A tryptophan, the largest of the side chains, sits in a loop of our target, just ahead of a beta strand. The target is a prolyl 4-hydroxylase alpha subunit Fe(2+) 2OG dioxygenase domain-containing protein from Streptosporangiaceae, and we approach it with a 69-residue minibinder. Every structure here is modelled, and every effect on binding comes from a calculated interface score rather than an experiment.

Here is the target: MTSLIATQNDAPVQFLWGTRVIVDAINLRGIARDDMSLPATGPICEDLPAHVVLTDQAALEKVFLARMSVLAGTVTGPPVTAVTVRIQGWREGYGIPAAADASAYIGWCCLAATPAPSTAESGCLSLADPRAGSDLTAMPGLPWGRQVLVKPMAGALTVAPGWLTHSVVPIEHGQQLVMAVATCSR

And here is the starting binder: SKVLRHGDLSATLTIEPDPRDPSGREARAEIVRRYADGSVNEFTIKGPVPTDADIRAFEDQLRAYLASR

The two are predicted to dock like this:
Amino acid sequence: MTSLIATQNDAPVQFLWGTRVIVDAINLRGIARDDMSLPATGPICEDLPAHVVLTDQAALEKVFLARMSVLAGTVTGPPVTAVTVRIQGWREGYGIPAAADASAYIGWCCLAATPAPSTAESGCLSLADPRAGSDLTAMPGLPWGRQVLVKPMAGALTVAPGWLTHSVVPIEHGQQLVMAVATCSR
Amino acid sequence: SKVLRHGDLSATLTIEPDPRDPSGREARAEIVRRYADGSVNEFTIKGPVPTDADIRAFEDQLRAYLASR
């Protein structure tokens, strides 16, 4: 259900093409190692072995599966039965231009951030308003925004439909993130 | 800026120049939720608010969003 639009149930008003997103936080205790560090020098994006970063990969997979299953239950369609999780280190110069994923659902979880997040937007996950014309007109109130920016705090968890346009704000010098990125198997 | 609070949620609403329209304005709502286990969820919603009426509407819907959580 959309948060603010859920009140639009009266006939003859129809709710069409709503975008359903989960922006959440989880406790990483028992899931991610607290003694892991990402060296400042290295590739702008690199895959990390799960055993170096996680203490319980299955628990993280279950978190993503549960959240994707919540979204799948709000529409007619096949259920989500499995997820694939990649663990990545992101460094200065990494940023994802606006893109979508072919999977039905995609998820992100910040596992570590160095330094701790500031007021800057660098490293934020950006979700674009998918409605055509939203950049061209002023529309009152939520959800008529241009974008949602999710700060990369340890435990931050976002799940969205794969088709939702997303990007990563370019990471600044001295910043390193360890991110879990999940896609569903169908 | 203005701070709105509802339960364990807070939002800081800032109105600033629109980076995509030099004659316009953009609202930025920085939303923070603190959980009992110490976890924090922090995200920002942005939208154009060229008129004072648009600012009031953005704030009204932000208040409704916070109250629905």

The binder's fourth strand pairs with the target's strand from Q147 to K151, while its helix rests on the target's L142. Each candidate carries mutations in the binder and is compared with the parent, the best design so far.

We begin with E42->G, and computed binding goes down. In the pairing strand, the glutamate lies against the target's K151, forming a salt bridge and backbone hydrogen bonding. Glycine keeps none of this. With no side chain and a flexible backbone, it probably makes a poor strand partner.

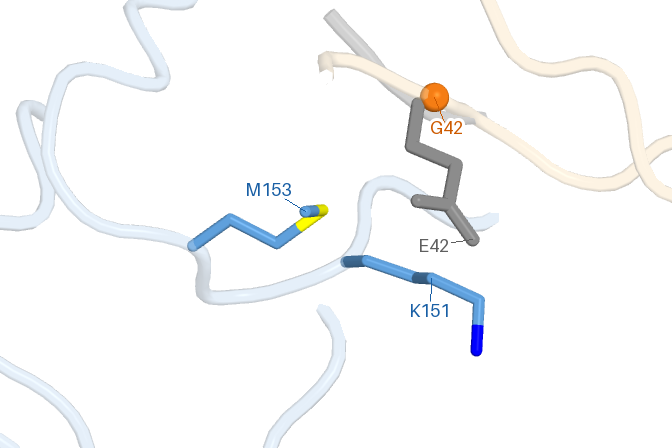
E42->G near the target's K151 and M153, with the old side chain gray, the new one orange and target residues blue. Each close-up shows one of several predicted models, with close polar atoms joined by dashes; the text follows the consensus of the predictions, so the two can differ.

Next comes Y35->F + K46->Y + Q61->Y, which leaves the score about level. On the third strand, F35 still touches the target's A25 but cannot hydrogen-bond to D24. Y46 trades a salt bridge with the target's E121 for a hydrogen bond and loses backbone pairing with Q147. On the helix, Y61 covers the target's L142 and P143. Gains and losses may cancel, and the parent stays.

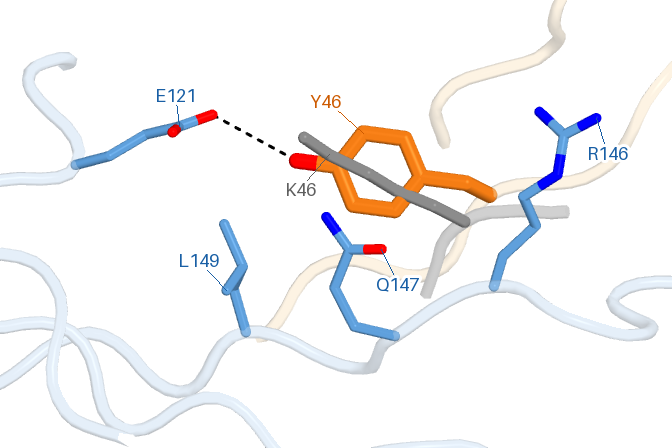
K46->Y among the target's E121, R146, Q147 and L149.

For E42->Q + A57->G + A64->V, the predicted effect is neutral. The two helix positions make no lasting contact before or after. Glutamine gives up the salt bridge to the target's K151 but preserves the packing and backbone pairing. Set beside glycine, this suggests that holding the strand matters more than the charge.

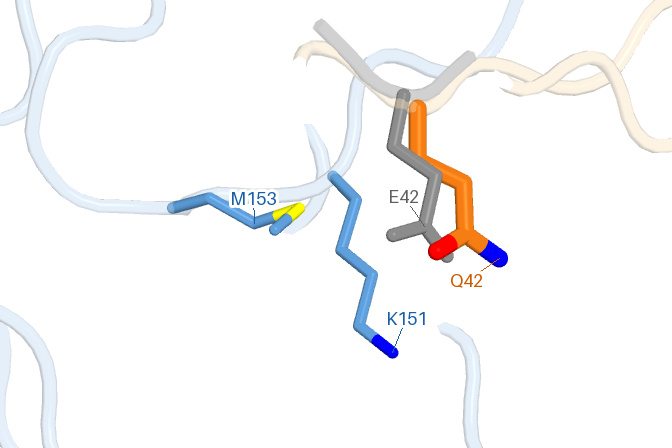
E42->Q beside the target's K151 and M153.

The candidate S39->A + Q54 in place of D54, that is D54->Q, + F58->M is superior by the score. In the fourth strand, alanine reaches the target's I26 as well as A25. On the helix, D54 only grazed the target, whereas Q54 hydrogen-bonds to the backbone of M139 and leans on W144, our tryptophan. Position 58 switches from the target's L142 to W144. The whole binder shifts, bringing its A29 and P48 to that residue too. Enclosing the large ring plausibly helps, though no single mutation can take the credit. This becomes the parent.

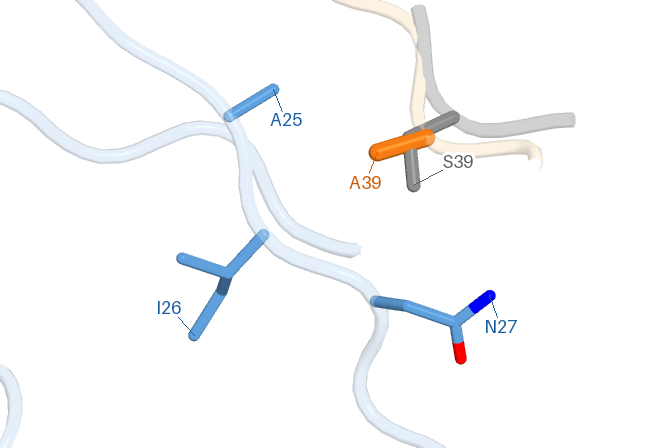
S39->A next to the target's A25, I26 and N27.

Y35->N is predicted to destabilize the complex. The ring resting on the target's A25 gives way to hydrogen bonds with D24 and the A25 backbone, while the binder's terminal R69 loses its salt bridge to D24. Apparently the new polar contacts do not repay those losses.

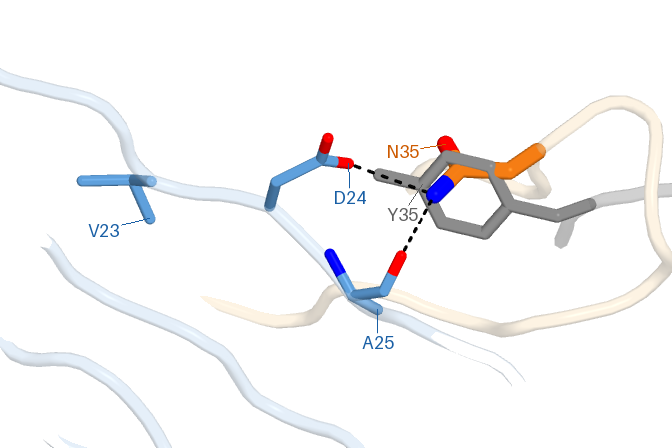
Y35->N beside the target's V23, D24 and A25.

With A27->Y + D37->S + K46->H, computed binding hardly moves. Y27, on the third strand, touches the target's W144 less than alanine did, and S37, in a loop, largely lets go of the target's N27. Histidine loses the salt bridge to the target's E121 but keeps the backbone pairing. Again, the charge at binder position 46 looks dispensable.

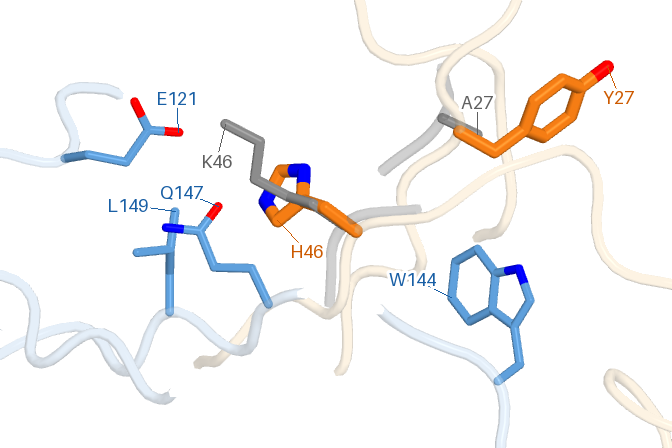
K46->H and A27->Y with the target's E121, W144, Q147 and L149.

Now take L9->N, which the calculation favors. Neither side chain at this second-strand position has a persistent contact with the target, so the contacts do not explain the gain. We carry it forward in the new parent.

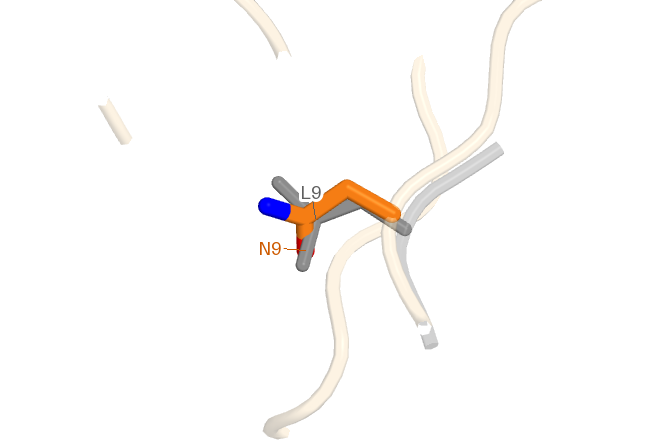
L9->N, with no target residue close enough to draw.

V40->M makes no appreciable difference to the score. Both hydrophobic side chains rest on the target's M153 from the pairing strand, and the extra length finds no new partner.

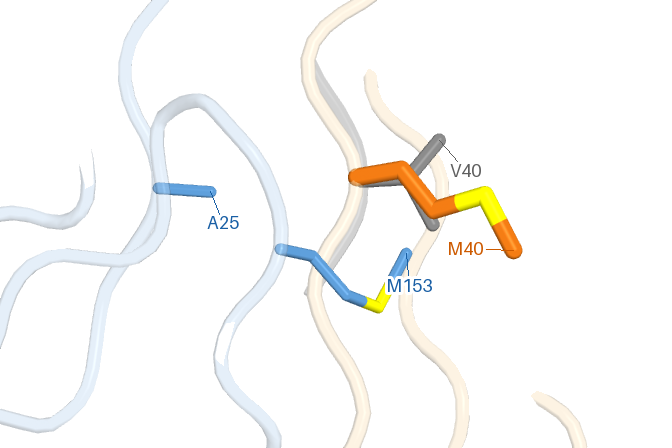
V40->M near the target's A25 and M153.

For R20->Q + E26->K + Y35->R, the predicted effect is strongly negative. In a binder loop, R20 had a salt bridge with the target's E121, and on the third strand E26 had one with R146. Both disappear, and lysine brings a like charge toward R146. Arginine at 35 only brushes the target's A25, where the ring used to sit. Any of these could contribute.

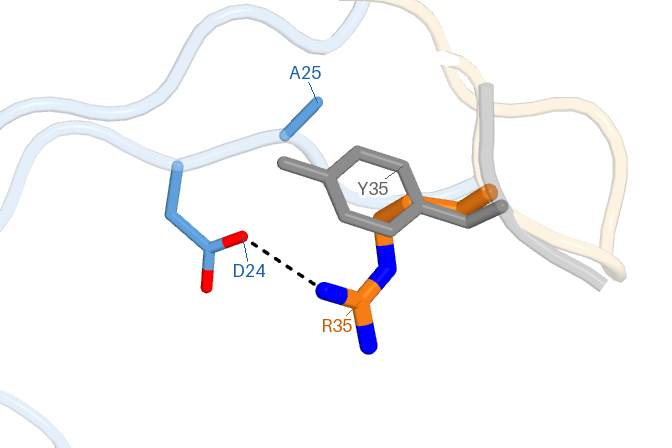
Y35->R near the target's D24 and A25.

E26->R + N41->L + Y65->W is inferior by the score. Reversing the charge at 26 again breaks the bridge to the target's R146. In the pairing strand, leucine touches the target's V23 and D24, but its side chain cannot replace asparagine's hydrogen bond to the D24 backbone. On the helix, tryptophan loses tyrosine's hydrogen bond to D24. The lost polar contacts probably outweigh the added packing.

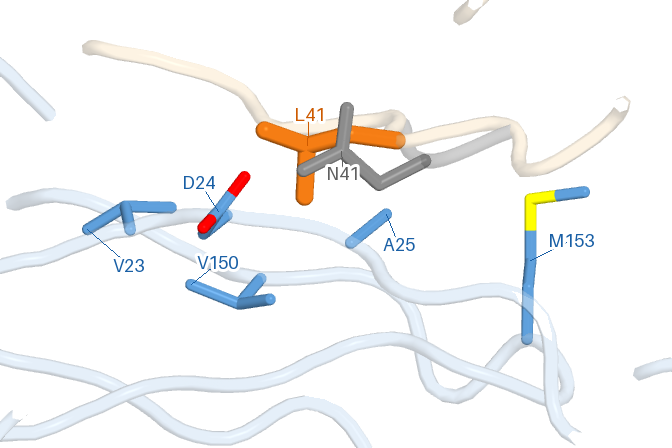
N41->L among the target's V23, D24, A25, V150 and M153.

T12->V + Q54->I + M58->F leaves predicted binding essentially unchanged. Position 12 stays clear of the target. Isoleucine maintains glutamine's contact with the target's W144, while phenylalanine loses methionine's. So the earlier gain may not depend on these exact helix side chains.

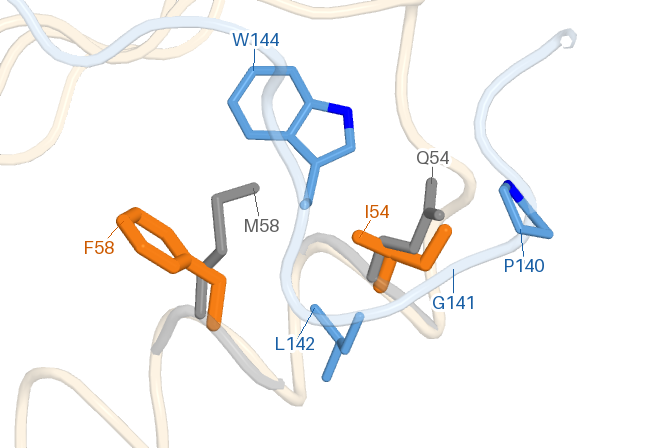
Q54->I and M58->F by the target's P140, G141, L142 and W144.

N41->H + K46->P + G47->N is predicted to destabilize the complex severely. Histidine retains the hydrogen bond to the target's D24 backbone and adds packing, and position 47 remains marginal. Proline, however, has no amide hydrogen, and position 46 loses its backbone pairing with the target's R146 and Q147, along with the E121 bridge. The binder shifts, and its A29, I45 and P48 lose their contacts with W144. Proline is the likeliest culprit, although it is not tested alone.

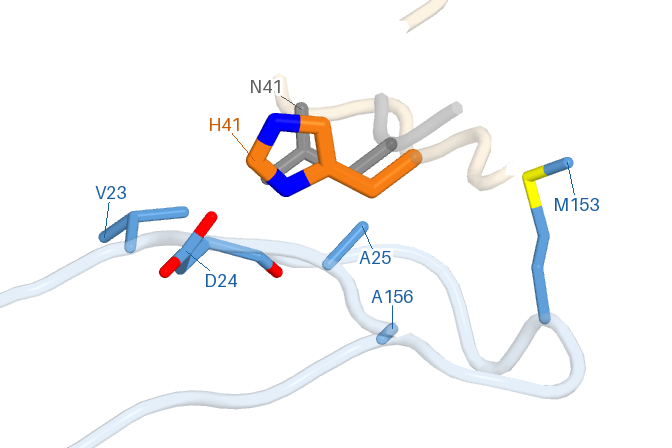
N41->H among the target's V23, D24, A25, M153 and A156.

The calculation disfavors N41->Q + K46->R + R69->L. The conservative mutations preserve the main contacts, Q41 with the target's D24 backbone and R46 with its E121 and strand. At the binder's tail, leucine loses arginine's salt bridge to the target's D24 and hydrogen bond to the A25 backbone, which points toward position 69.

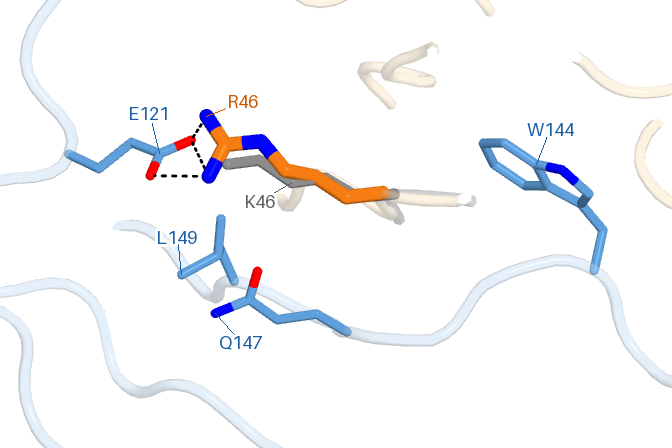
K46->R with the target's E121, W144, Q147 and L149.

With R69->A alone, computed binding goes down. The same salt bridge and hydrogen bond vanish, and the binder's Y65 also releases the target's D24. This isolates the arginine, whose long, positive side chain seems well suited to that aspartate.

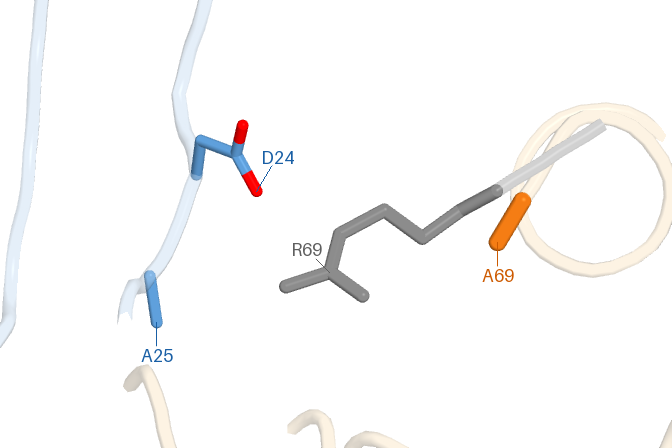
R69->A near the target's D24 and A25.

We return to Y35->N, now in the parent carrying N9, and it is inferior by the score. Asparagine hydrogen-bonds to the backbone of the target's A25 but loses the ring's packing, and the binder's K46 unpairs from R146. Since phenylalanine was tolerated in combination, the ring probably matters more than the hydroxyl.

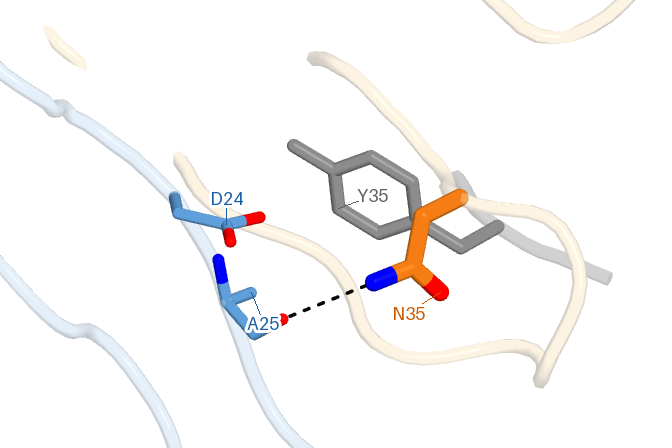
Y35->N by the target's D24 and A25.

The best design, then, carries L9->N + S39->A + D54->Q + F58->M. It is far superior to the start by the score, and its interface is predicted with confidence.

Here is its sequence: SKVLRHGDNSATLTIEPDPRDPSGREARAEIVRRYADGAVNEFTIKGPVPTDAQIRAMEDQLRAYLASR

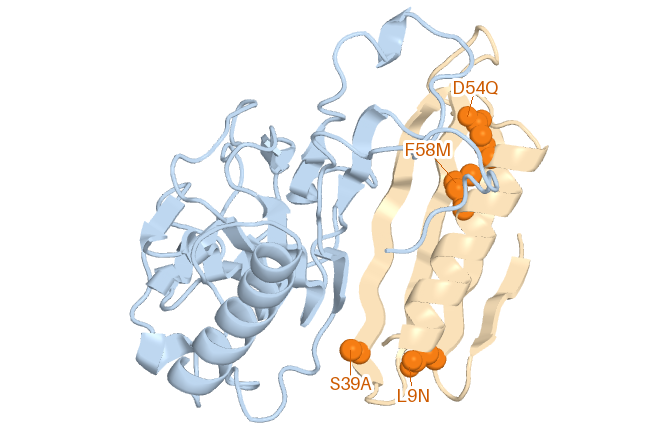
The final complex, target pale blue and binder pale orange, with side chains that differ from the start as orange spheres.

So what does this target want? The predictions favor an intact binder strand from 42 to 46, paired with the target's R146 to K151, with hydrophobic F43 and I45 against V150 and V148. Charge at 42 and 46 appears negotiable, but glycine at 42 and probably proline at 46 are best avoided. They favor a pose that surrounds the target's W144, here with A29, I45, P50, Q54 and M58. Near the target's D24 and A25, they favor an aromatic ring at 35 over asparagine, and arginine at 69 over an aliphatic residue. Finally, on the weaker evidence of combined mutations, they favor an acid at 26, facing the target's R146, over a positive charge.